Researcher: The target is small ubiquitin-related modifier 2-like from Salvia hispanica, possibly one domain of it: MADAKIEISFKNQAGEQMYVRVKVSTEIKRLLKSYCIQKHLEYGTVDFYLEGIRVPRIGTIGQAGLKDDDIIDVVAPVFGGGPSNPSC

The starting antibody Fv is: VH: EVQLVESGGGLIQPGGSLRLSCAASGFRISGYDVSWVRQAPGKGLEWVSVIYPDGSTYYADSVKGRFTISRDNSKNTLYLQMSSLRAEDTAVYYCARRVLSALLYWGQGTMVTVSS VL: DIQMTQSPFTLSASVGDRVTITCRASQSISKYLNWYQQKPGKAPKLLIYARGIRPSGVPSRFSGSESGTDFTLTISSLQPEDFATYYCQQHRDGRWTFGQGTKVEIK

Co-folded model of the target and the binder:
């Protein structure tokens, strides 16, 4: 069924998980861009991995073989100084 | 660490039966589709069968009606029950787990020889 | 079913050569074609995922490309450890289809 939905999550470098329910017919690029918008990240600077394989950015969720309960690891480069923290 | 270890291969006569096992570690076998893939000596790879988390099973036409894939979730083990074996079933049998649209994790294989 | 036809069946090459292996799918319906490397006595190893994605640890000399139903694996400068058999693979509707393999051997 083109309407089938799965639940997946994104796990960032801090271990924070964000859960998303999506149709298997959803374009992967739309899913990944939506995550970046919600987390205030620039799409082109963020990498997405599943078990050490980069998640493809073309095709649908179903074509890529994403399944229920998959955890997508999010890797965002951090350059320069982070937020200032004057206390220790 | 994800690991798959096949066992149960051996020498069998045509018409015989054999059960292969694939012990999984580092993941729960009930949560993933896991396949059997075979390779005849000096030949290419041939997919044999898959079982999905929901318990549905699929078979290559060459083995339908003769092979049964199953699993025991409490033992975290995949099985292939082979019956009515033929010489052309002679192969190394691998179990493999999908990540995205690829078979990323493979066992070392177990050899089945069907000798007339 | 999708048929995967590889060419050449056997390829002789020297260290340093540029090697090209072609896989043709019988249909142009899959967006993903994978490549595996297999050395004698070993299980296949995923080499290229989804036409051109290299898994962690795969050298950059390996690349994949496609045009229609023709898919190409390229090794830009062959190394001694690259003498192996290479398989293309497609997955659709629960079925896994492999090419017949291309053996790359030393000249």
């Amino acid at each position: 069924m083109a309407d089938a939905k799965i639940e997946i999550s994104f796990k960032n470098q801090a271990g924070e998980q964000m859960y998303v329910r999506v149709k298997v017919s959803t374009e992967i690029k739309r899913l990944l861009k939506s995550y970046c918008i919600q987390k205030h990240l620039e799409y082109g600077t963020v990498d997405f991995y599943l078990e050490g394989i980069r998640v493809p950015r073309i095709g649908t969720i179903g074509q890529a073989g994403l399944k229920d309960d998959d955890i997508i690891d999010v890797v965002a480069p951090v350059f320069g100084g982070g937020p200032s923290n004057p206390s220790c | 660490e994800v690991q798959l270890v096949e066992s149960g291969g051996g020498l069998i006569q045509p018409g015989g039966s054999l059960r292969l096992s694939c012990a999984a570690s580092g993941f729960r076998i009930s949560g993933y589709d896991v396949s059997w893939v075979r390779q005849a000596p000096g030949k290419g790879l041939e997919w044999v069968s898959v079982i999905y988390p929901d318990g549905s099973t699929y078979y290559a036409d060459s083995v339908k009606g003769r092979f049964t894939i199953s699993r025991d979730n409490s033992k975290n083990t995949l099985y292939l029950q082979m019956s009515s074996l033929r010489a052309e079933d002679t192969a190394v049998y691998y179990c493999a787990r999908r990540v995205l649209s690829a078979l990323l994790y493979w066992g070392q294989g177990t050899m089945v020889t069907v000798s007339s | 079913d999708i048929q995967m036809t590889q060419s050449p069946f056997t390829l002789s090459a020297s260290v340093g050569d540029r090697v090209t292996i072609t896989c043709r799918a019988s249909q142009s319906i899959s967006k993903y074609l994978n490549w595996y490397q297999q050395k004698p006595g070993k299980a296949p190893k995923l080499l290229i995922y989804a036409r051109g994605i290299r898994p962690s640890g795969v050298p950059s000399r390996f690349s994949g490309s496609e045009s229609g139903t023709d898919f190409t694996l390229t090794i830009s400068s062959l190394q001694p450890e690259d003498f192996a058999t290479y398989y293309c693979q497609q997955h659709r509707d629960g079925r896994w289809t492999f090419g017949q393999g291309t053996k790359v051997e030393i000249k």

Where does it sit?

Modeller: Over a hydrophobic patch of target Leu50, Ile53, Pro56 and Leu66, near Glu51, Lys67 and a helical turn at Gln63 and Ala64. VH CDR-H3 covers much of it, with VL alongside. Numbering is sequential along each chain, and residues without VH or VL are the target's. All structures and binding effects here are computed, not measured.

Researcher: VH Arg98 hydrogen-bonds to Gly65's backbone. VL Tyr32 rests on Pro56, Gln63 and Ala64 and bonds to Ile58's backbone. Should I prioritize VH Arg98 to Glu with VL Tyr32 to Thr?

Modeller: No, predicted binding falls sharply, and no reliable pose emerges. Glutamate cannot donate that hydrogen bond and threonine covers less surface, so either could be responsible.

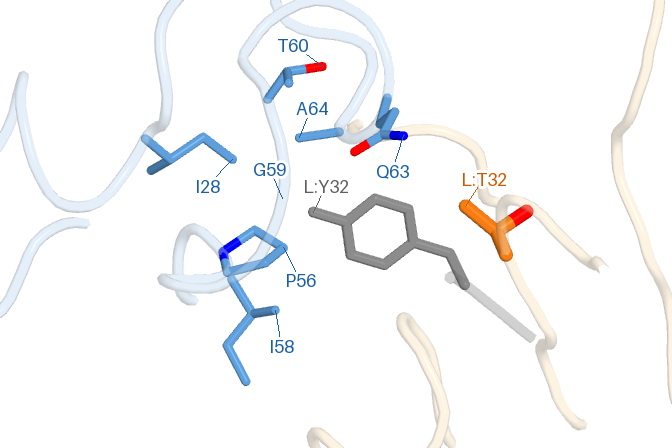
VL Tyr32 to Thr near Pro56, Ile58 and Gln63, with the old side chain gray, the new orange and target residues blue. In every panel, a dashed line is a polar contact in that particular model; a bond that most other predictions lack is treated as absent in the text.

Researcher: VH Tyr32 lies against Lys67, while VL Arg92 has no lasting contact. After VH Tyr32 to Asn and VL Arg92 to Phe, how well does it bind?

Modeller: Better, by prediction, so this becomes the running best. VH Asn32 hydrogen-bonds to Lys67, though VH Gly31's bond there goes and VL Phe92 makes no stable contact. An amide suits lysine's amine, but the edits share the credit.

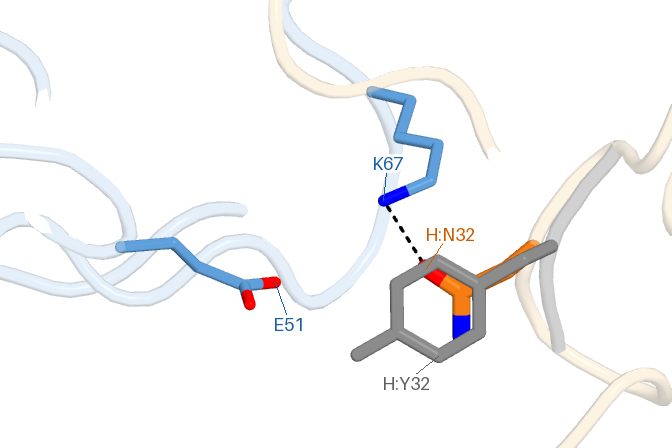
VH Tyr32 to Asn, with Glu51 and Lys67.

Researcher: VH Asp33 grazes Lys67, and VH Ser101 bonds to the backbone of Gln63 and Ala64. What would you expect from VH Asp33 to His with VH Ser101 to Ala?

Modeller: Weaker predicted binding. Histidine settles against Lys67, VH Asn32 loses its hold there, and alanine only skims the helical turn. Either loss might matter.

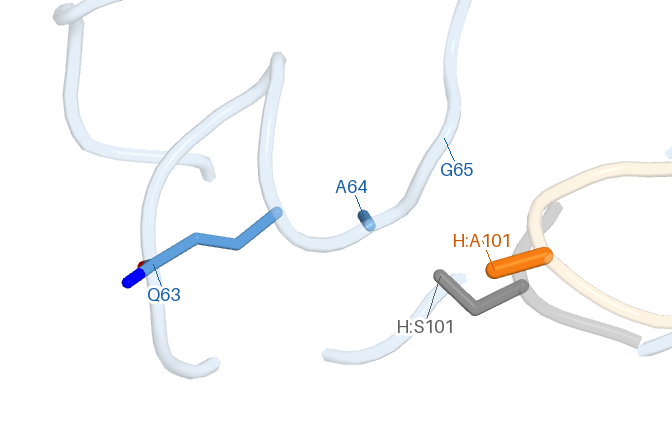
VH Ser101 to Ala beside Gln63, Ala64 and Gly65.

Researcher: VH Arg98 bonds to Gly65, and VL Lys31 brushes Ile58. Do VH Arg98 to Leu and VL Lys31 to Gly sacrifice strength?

Modeller: Yes, a great deal in the prediction. Neither new residue holds the target. Lys67 trades VH Asn32 for a salt bridge with VH Asp33, which apparently does not compensate.

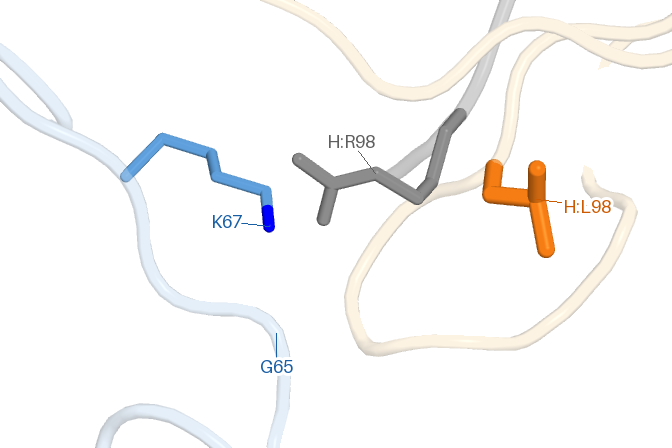
VH Arg98 to Leu near Gly65 and Lys67.

Researcher: VH Gly31 and VH Asp33 skim Lys67, and VL Tyr32 spans Pro56 to Ala64. Should I prioritize VH Gly31 to Ser, VH Asp33 to His and VL Tyr32 to Phe?

Modeller: No, modelled binding falls. Serine's backbone and histidine engage Lys67 while VH Asn32 again lets go, and phenylalanine keeps only Gln63. The rearrangement around Lys67 is one suspect.

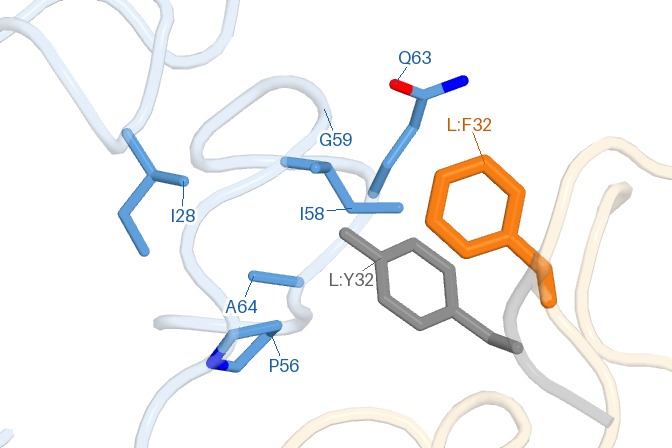
VL Tyr32 to Phe among Pro56, Ile58, Gln63 and Ala64.

Researcher: VH Leu100 nestles against Leu50, Ile53 and Leu66, VL Lys31 grazes Ile58, and VL Tyr49 covers Ile53 and Pro56. How is binding after VH Leu100 to Tyr, VL Lys31 to Arg and VL Tyr49 to Leu?

Modeller: Predicted to be far poorer, with no dependable pose. Tyrosine may be too bulky for leucine's hydrophobic niche, though the other edits cloud that inference.

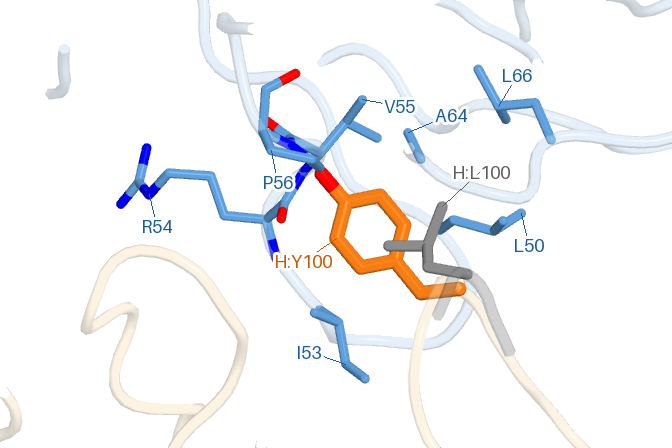
VH Leu100 to Tyr, overlaid on the earlier pose near Leu50, Ile53 and Leu66.

Researcher: VH Arg98 bonds to Gly65, VH Ser101 to Gln63 and Ala64, and VH Tyr105 to Glu51. What should VH Arg98 to Trp, VH Ser101 to Gly and VH Tyr105 to Leu do?

Modeller: Greatly weaken predicted binding, and placement becomes uncertain. Changing these polar anchors together plausibly leaves CDR-H3 poorly oriented.

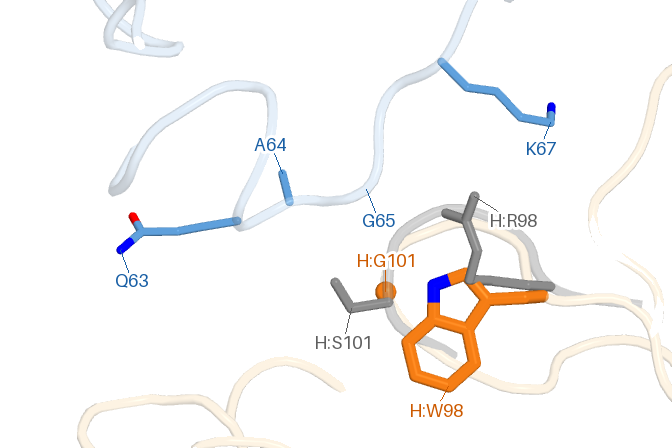
VH Ser101 to Gly and VH Arg98 to Trp, overlaid on the earlier pose near Ala64 and Gly65.

Researcher: VH Ala102 has no regular contact, VL Lys31 brushes Ile58, and VL Tyr32 still bonds to Ile58's backbone. Do VH Ala102 to Leu, VL Lys31 to Gly and VL Tyr32 to Phe cost strength?

Modeller: No, predicted strength improves, and all three join the running best. Phenylalanine lies against Pro56, Ile58, Gln63 and Ala64, leucine just reaches Ile53, and glycine touches nothing. VL Tyr49 gains a bond to Arg54's backbone, while VH Ser101 loses its side-chain bonds. Nonpolar packing may compensate, but both VL edits also appear in weaker mutants, so context seems to matter.

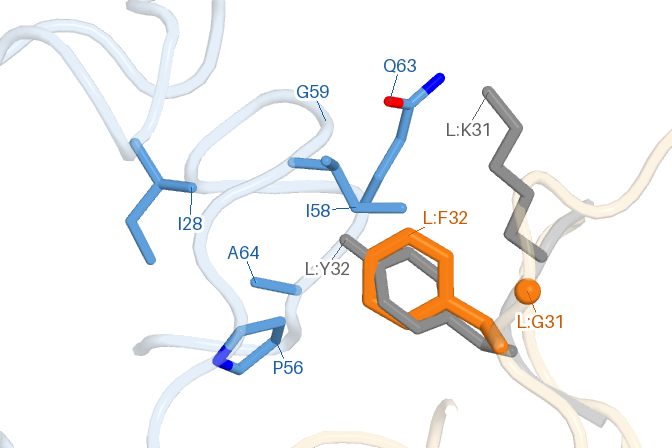
VL Tyr32 to Phe and VL Lys31 to Gly near Pro56, Ile58 and Gln63.

Researcher: VH Arg98 retains its Gly65 bond, and VL Arg51 leans on Ile58. Should I prioritize VH Arg98 to Leu with VL Arg51 to Ala?

Modeller: No, computed binding drops. Both contacts vanish, and a salt bridge from VH Asp33 to Lys67 again seems insufficient. Shorter side chains probably cannot reach.

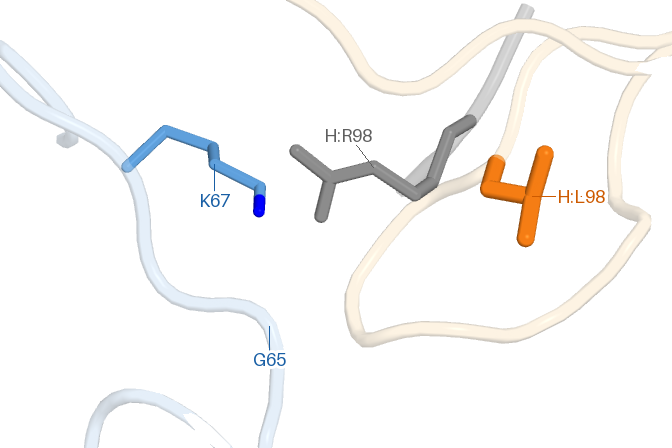
VH Arg98 to Leu beside Gly65 and Lys67.

Researcher: VH Asn32 bonds to Lys67, VH Arg97 salt-bridges Glu51 while sitting near Lys67's like charge, and VH Leu102 grazes Ile53. How is binding after VH Asn32 to Met, VH Arg97 to Ala and VH Leu102 to Tyr?

Modeller: Much worse in the model, with no trustworthy pose. Any relief of repulsion is probably outweighed by losing partners for both target charges, and tyrosine may add crowding.

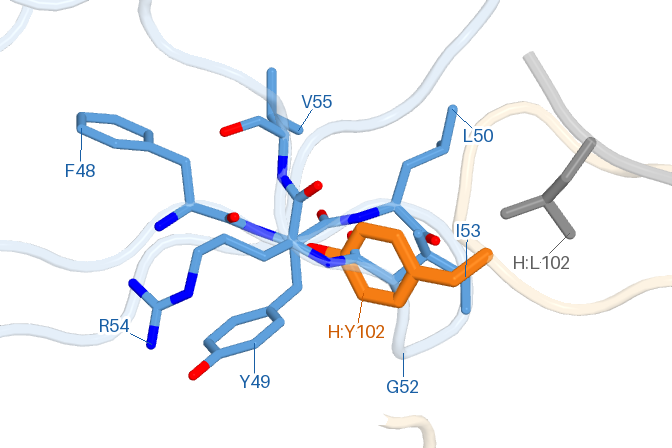
VH Leu102 to Tyr, overlaid on the earlier pose near Leu50, Ile53 and Val55.

Researcher: VH Leu104 and VL Tyr49 press on Ile53, the tyrosine also bonding to Arg54's backbone, and VL Phe92 now meets Gln63. What do you expect from VH Leu104 to Asp, VL Tyr49 to Phe and VL Phe92 to Leu?

Modeller: Far weaker predicted binding, without a settled pose. Aspartate would put charge against a hydrophobic surface, and phenylalanine lacks the bonding hydroxyl.

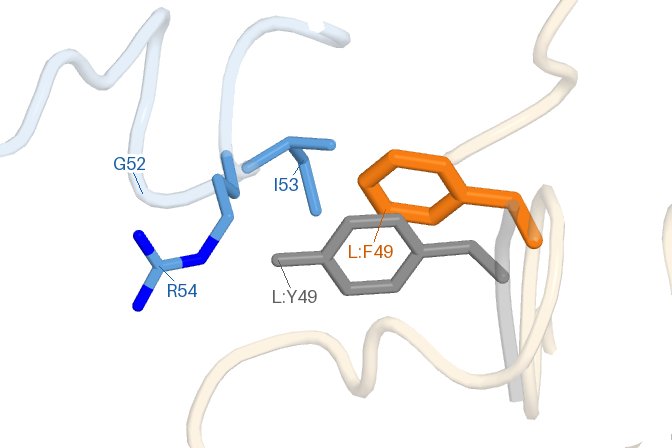
VL Tyr49 to Phe, overlaid on the earlier pose near Gly52, Ile53 and Arg54.

Researcher: VH Leu100, VH Leu102 and VL Tyr49 all reach Ile53, VH Leu102 only lightly. Do VH Leu100 to Asn, VH Leu102 to Gly and VL Tyr49 to Phe sacrifice strength?

Modeller: Yes, heavily by prediction, and again no credible pose forms. Stripping hydrophobic cover is a likely cause, although the missing hydroxyl recurs too.

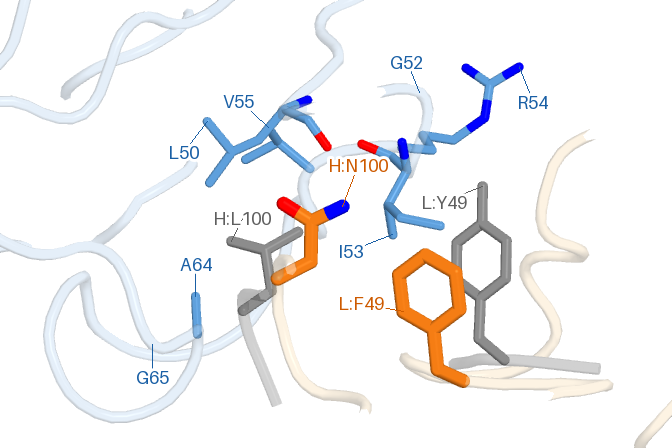
VH Leu100 to Asn and VL Tyr49 to Phe, overlaid on the earlier pose near Leu50, Ile53 and Arg54.

Researcher: VH Gly31 skims Lys67, VH Ser101 now only brushes Ala64, and VL Pro55 has no steady contact. Should I prioritize VH Gly31 to Ser, VH Ser101 to Ala and VL Pro55 to Leu?

Modeller: Yes, predicted binding rises, making this the running best. Leucine packs against Ile53, alanine bonds backbone to backbone with Ala64, and serine still only grazes Lys67. The added packing may help, and VH Ser101's hydroxyl, already without its bonds, was perhaps cheaper to lose than before.

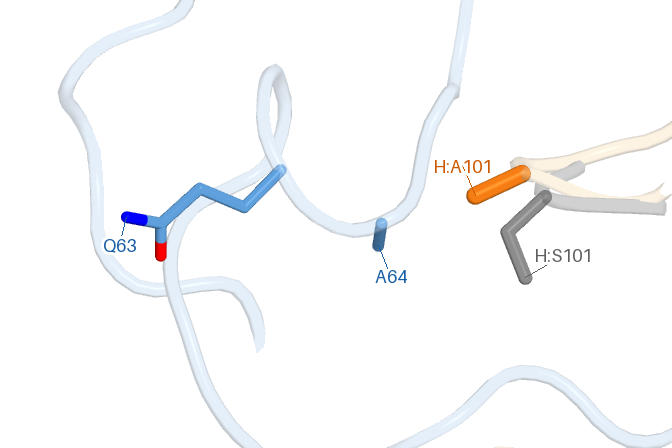
VH Ser101 to Ala beside Gln63 and Ala64.

Researcher: VH Ile29 and VH Pro53 make no consistent contact, and VH Asp33 grazes Lys67. How is binding after VH Ile29 to Val, VH Asp33 to His and VH Pro53 to Ala?

Modeller: Predicted to be weaker. Histidine rests on Lys67, alanine brushes it and valine stays clear. VH Asn32 and VH Arg98 lose their hydrogen bonds, suggesting a disturbed polar edge.

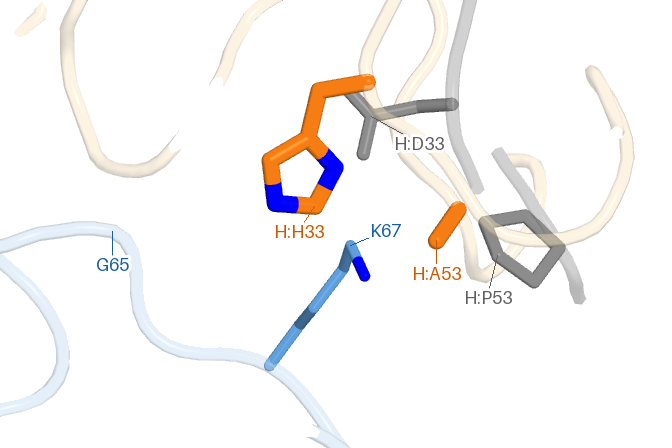
VH Asp33 to His and VH Pro53 to Ala near Gly65 and Lys67.

Researcher: VH Asp33 skims Lys67, VH Tyr52 has no stable contact, and VH Arg98 bonds to Gly65. What should VH Asp33 to His, VH Tyr52 to Gln and VH Arg98 to Leu do?

Modeller: Little to predicted binding, so the running best stays. The Gly65 and VH Asn32 bonds go, while histidine meets Lys67 and VH Leu100 gains Val55 and Pro56. The contacts don't fully explain the tie, but VH Arg98 appears replaceable in this setting.

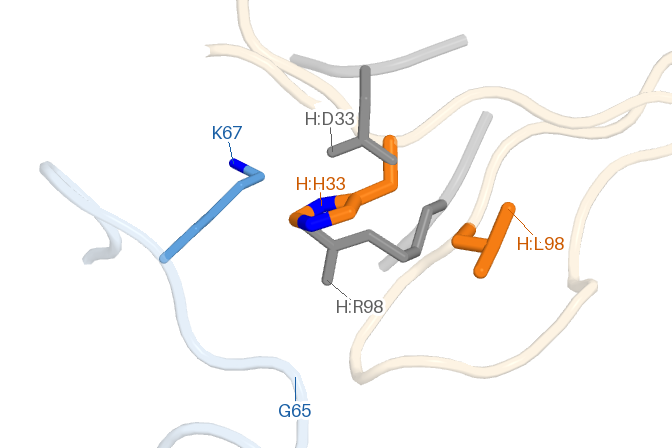
VH Arg98 to Leu and VH Asp33 to His near Gly65 and Lys67.

Researcher: VH Val99 sits against Leu50 and Glu51, and VL Phe92 against Gln63. Do VH Val99 to Ile and VL Phe92 to Tyr cost strength?

Modeller: Yes, the predicted loss is large. Both new residues make only glancing contact, and VH Asn32, VH Arg98 and VH Ala101 lose hydrogen bonds. Even slight extra bulk may unseat a close fit.

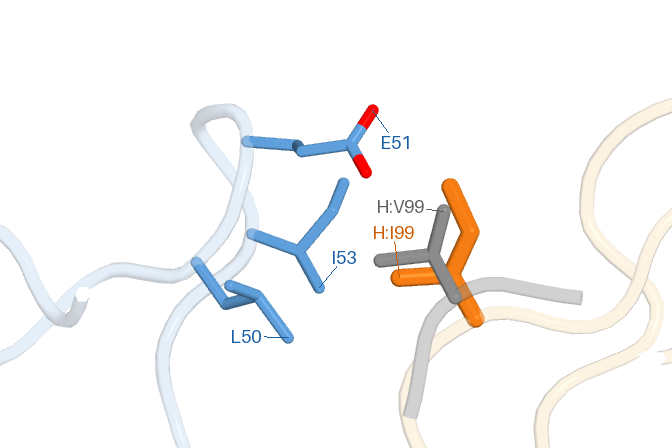
VH Val99 to Ile near Leu50, Glu51 and Ile53.

Researcher: Which design is best overall?

Modeller: The one carrying VH Ser31, Asn32, Ala101 and Leu102 with VL Gly31, Phe32, Leu55 and Phe92. Its interface is confidently modelled, and it is predicted to bind far better than the start: VH: EVQLVESGGGLIQPGGSLRLSCAASGFRISSNDVSWVRQAPGKGLEWVSVIYPDGSTYYADSVKGRFTISRDNSKNTLYLQMSSLRAEDTAVYYCARRVLALLLYWGQGTMVTVSS VL: DIQMTQSPFTLSASVGDRVTITCRASQSISGFLNWYQQKPGKAPKLLIYARGIRLSGVPSRFSGSESGTDFTLTISSLQPEDFATYYCQQHFDGRWTFGQGTKVEIK

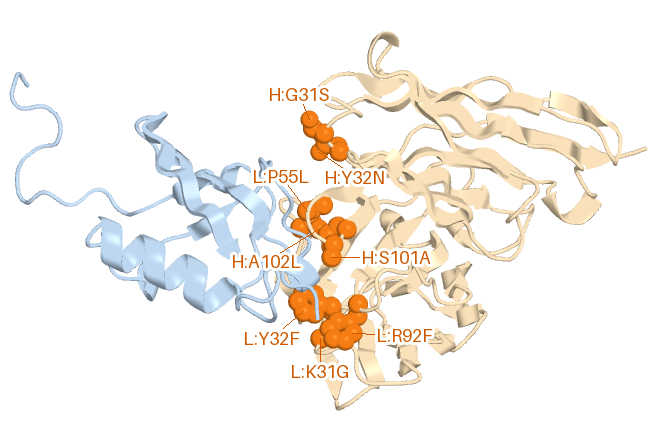
The final complex, target pale blue and binder pale orange, with side chains that differ from the start as orange spheres.

Researcher: What does this target want from a binder?

Modeller: The predictions favor aliphatic cover for Leu50, Ile53 and Leu66, from VH Val99, VH Leu100, VH Leu104 and VL Leu55. They favor aromatic rings at VL 32 and VL 92 beside Gln63, and VL Tyr49 bonding to Arg54's backbone. Around these, VH Arg97 pairs with Glu51, VH Asn32 with Lys67, a small residue at VH 101 with Ala64 and, less strictly, VH Arg98 with Gly65.

They disfavor extra bulk at VH 99 or VH 100, polar replacements over the hydrophobic patch, and replacing VL Tyr49. Histidine at VH 33 always accompanies loss of the VH Asn32 bond and never a predicted gain. Since every mutant combines edits, these preferences remain inferences.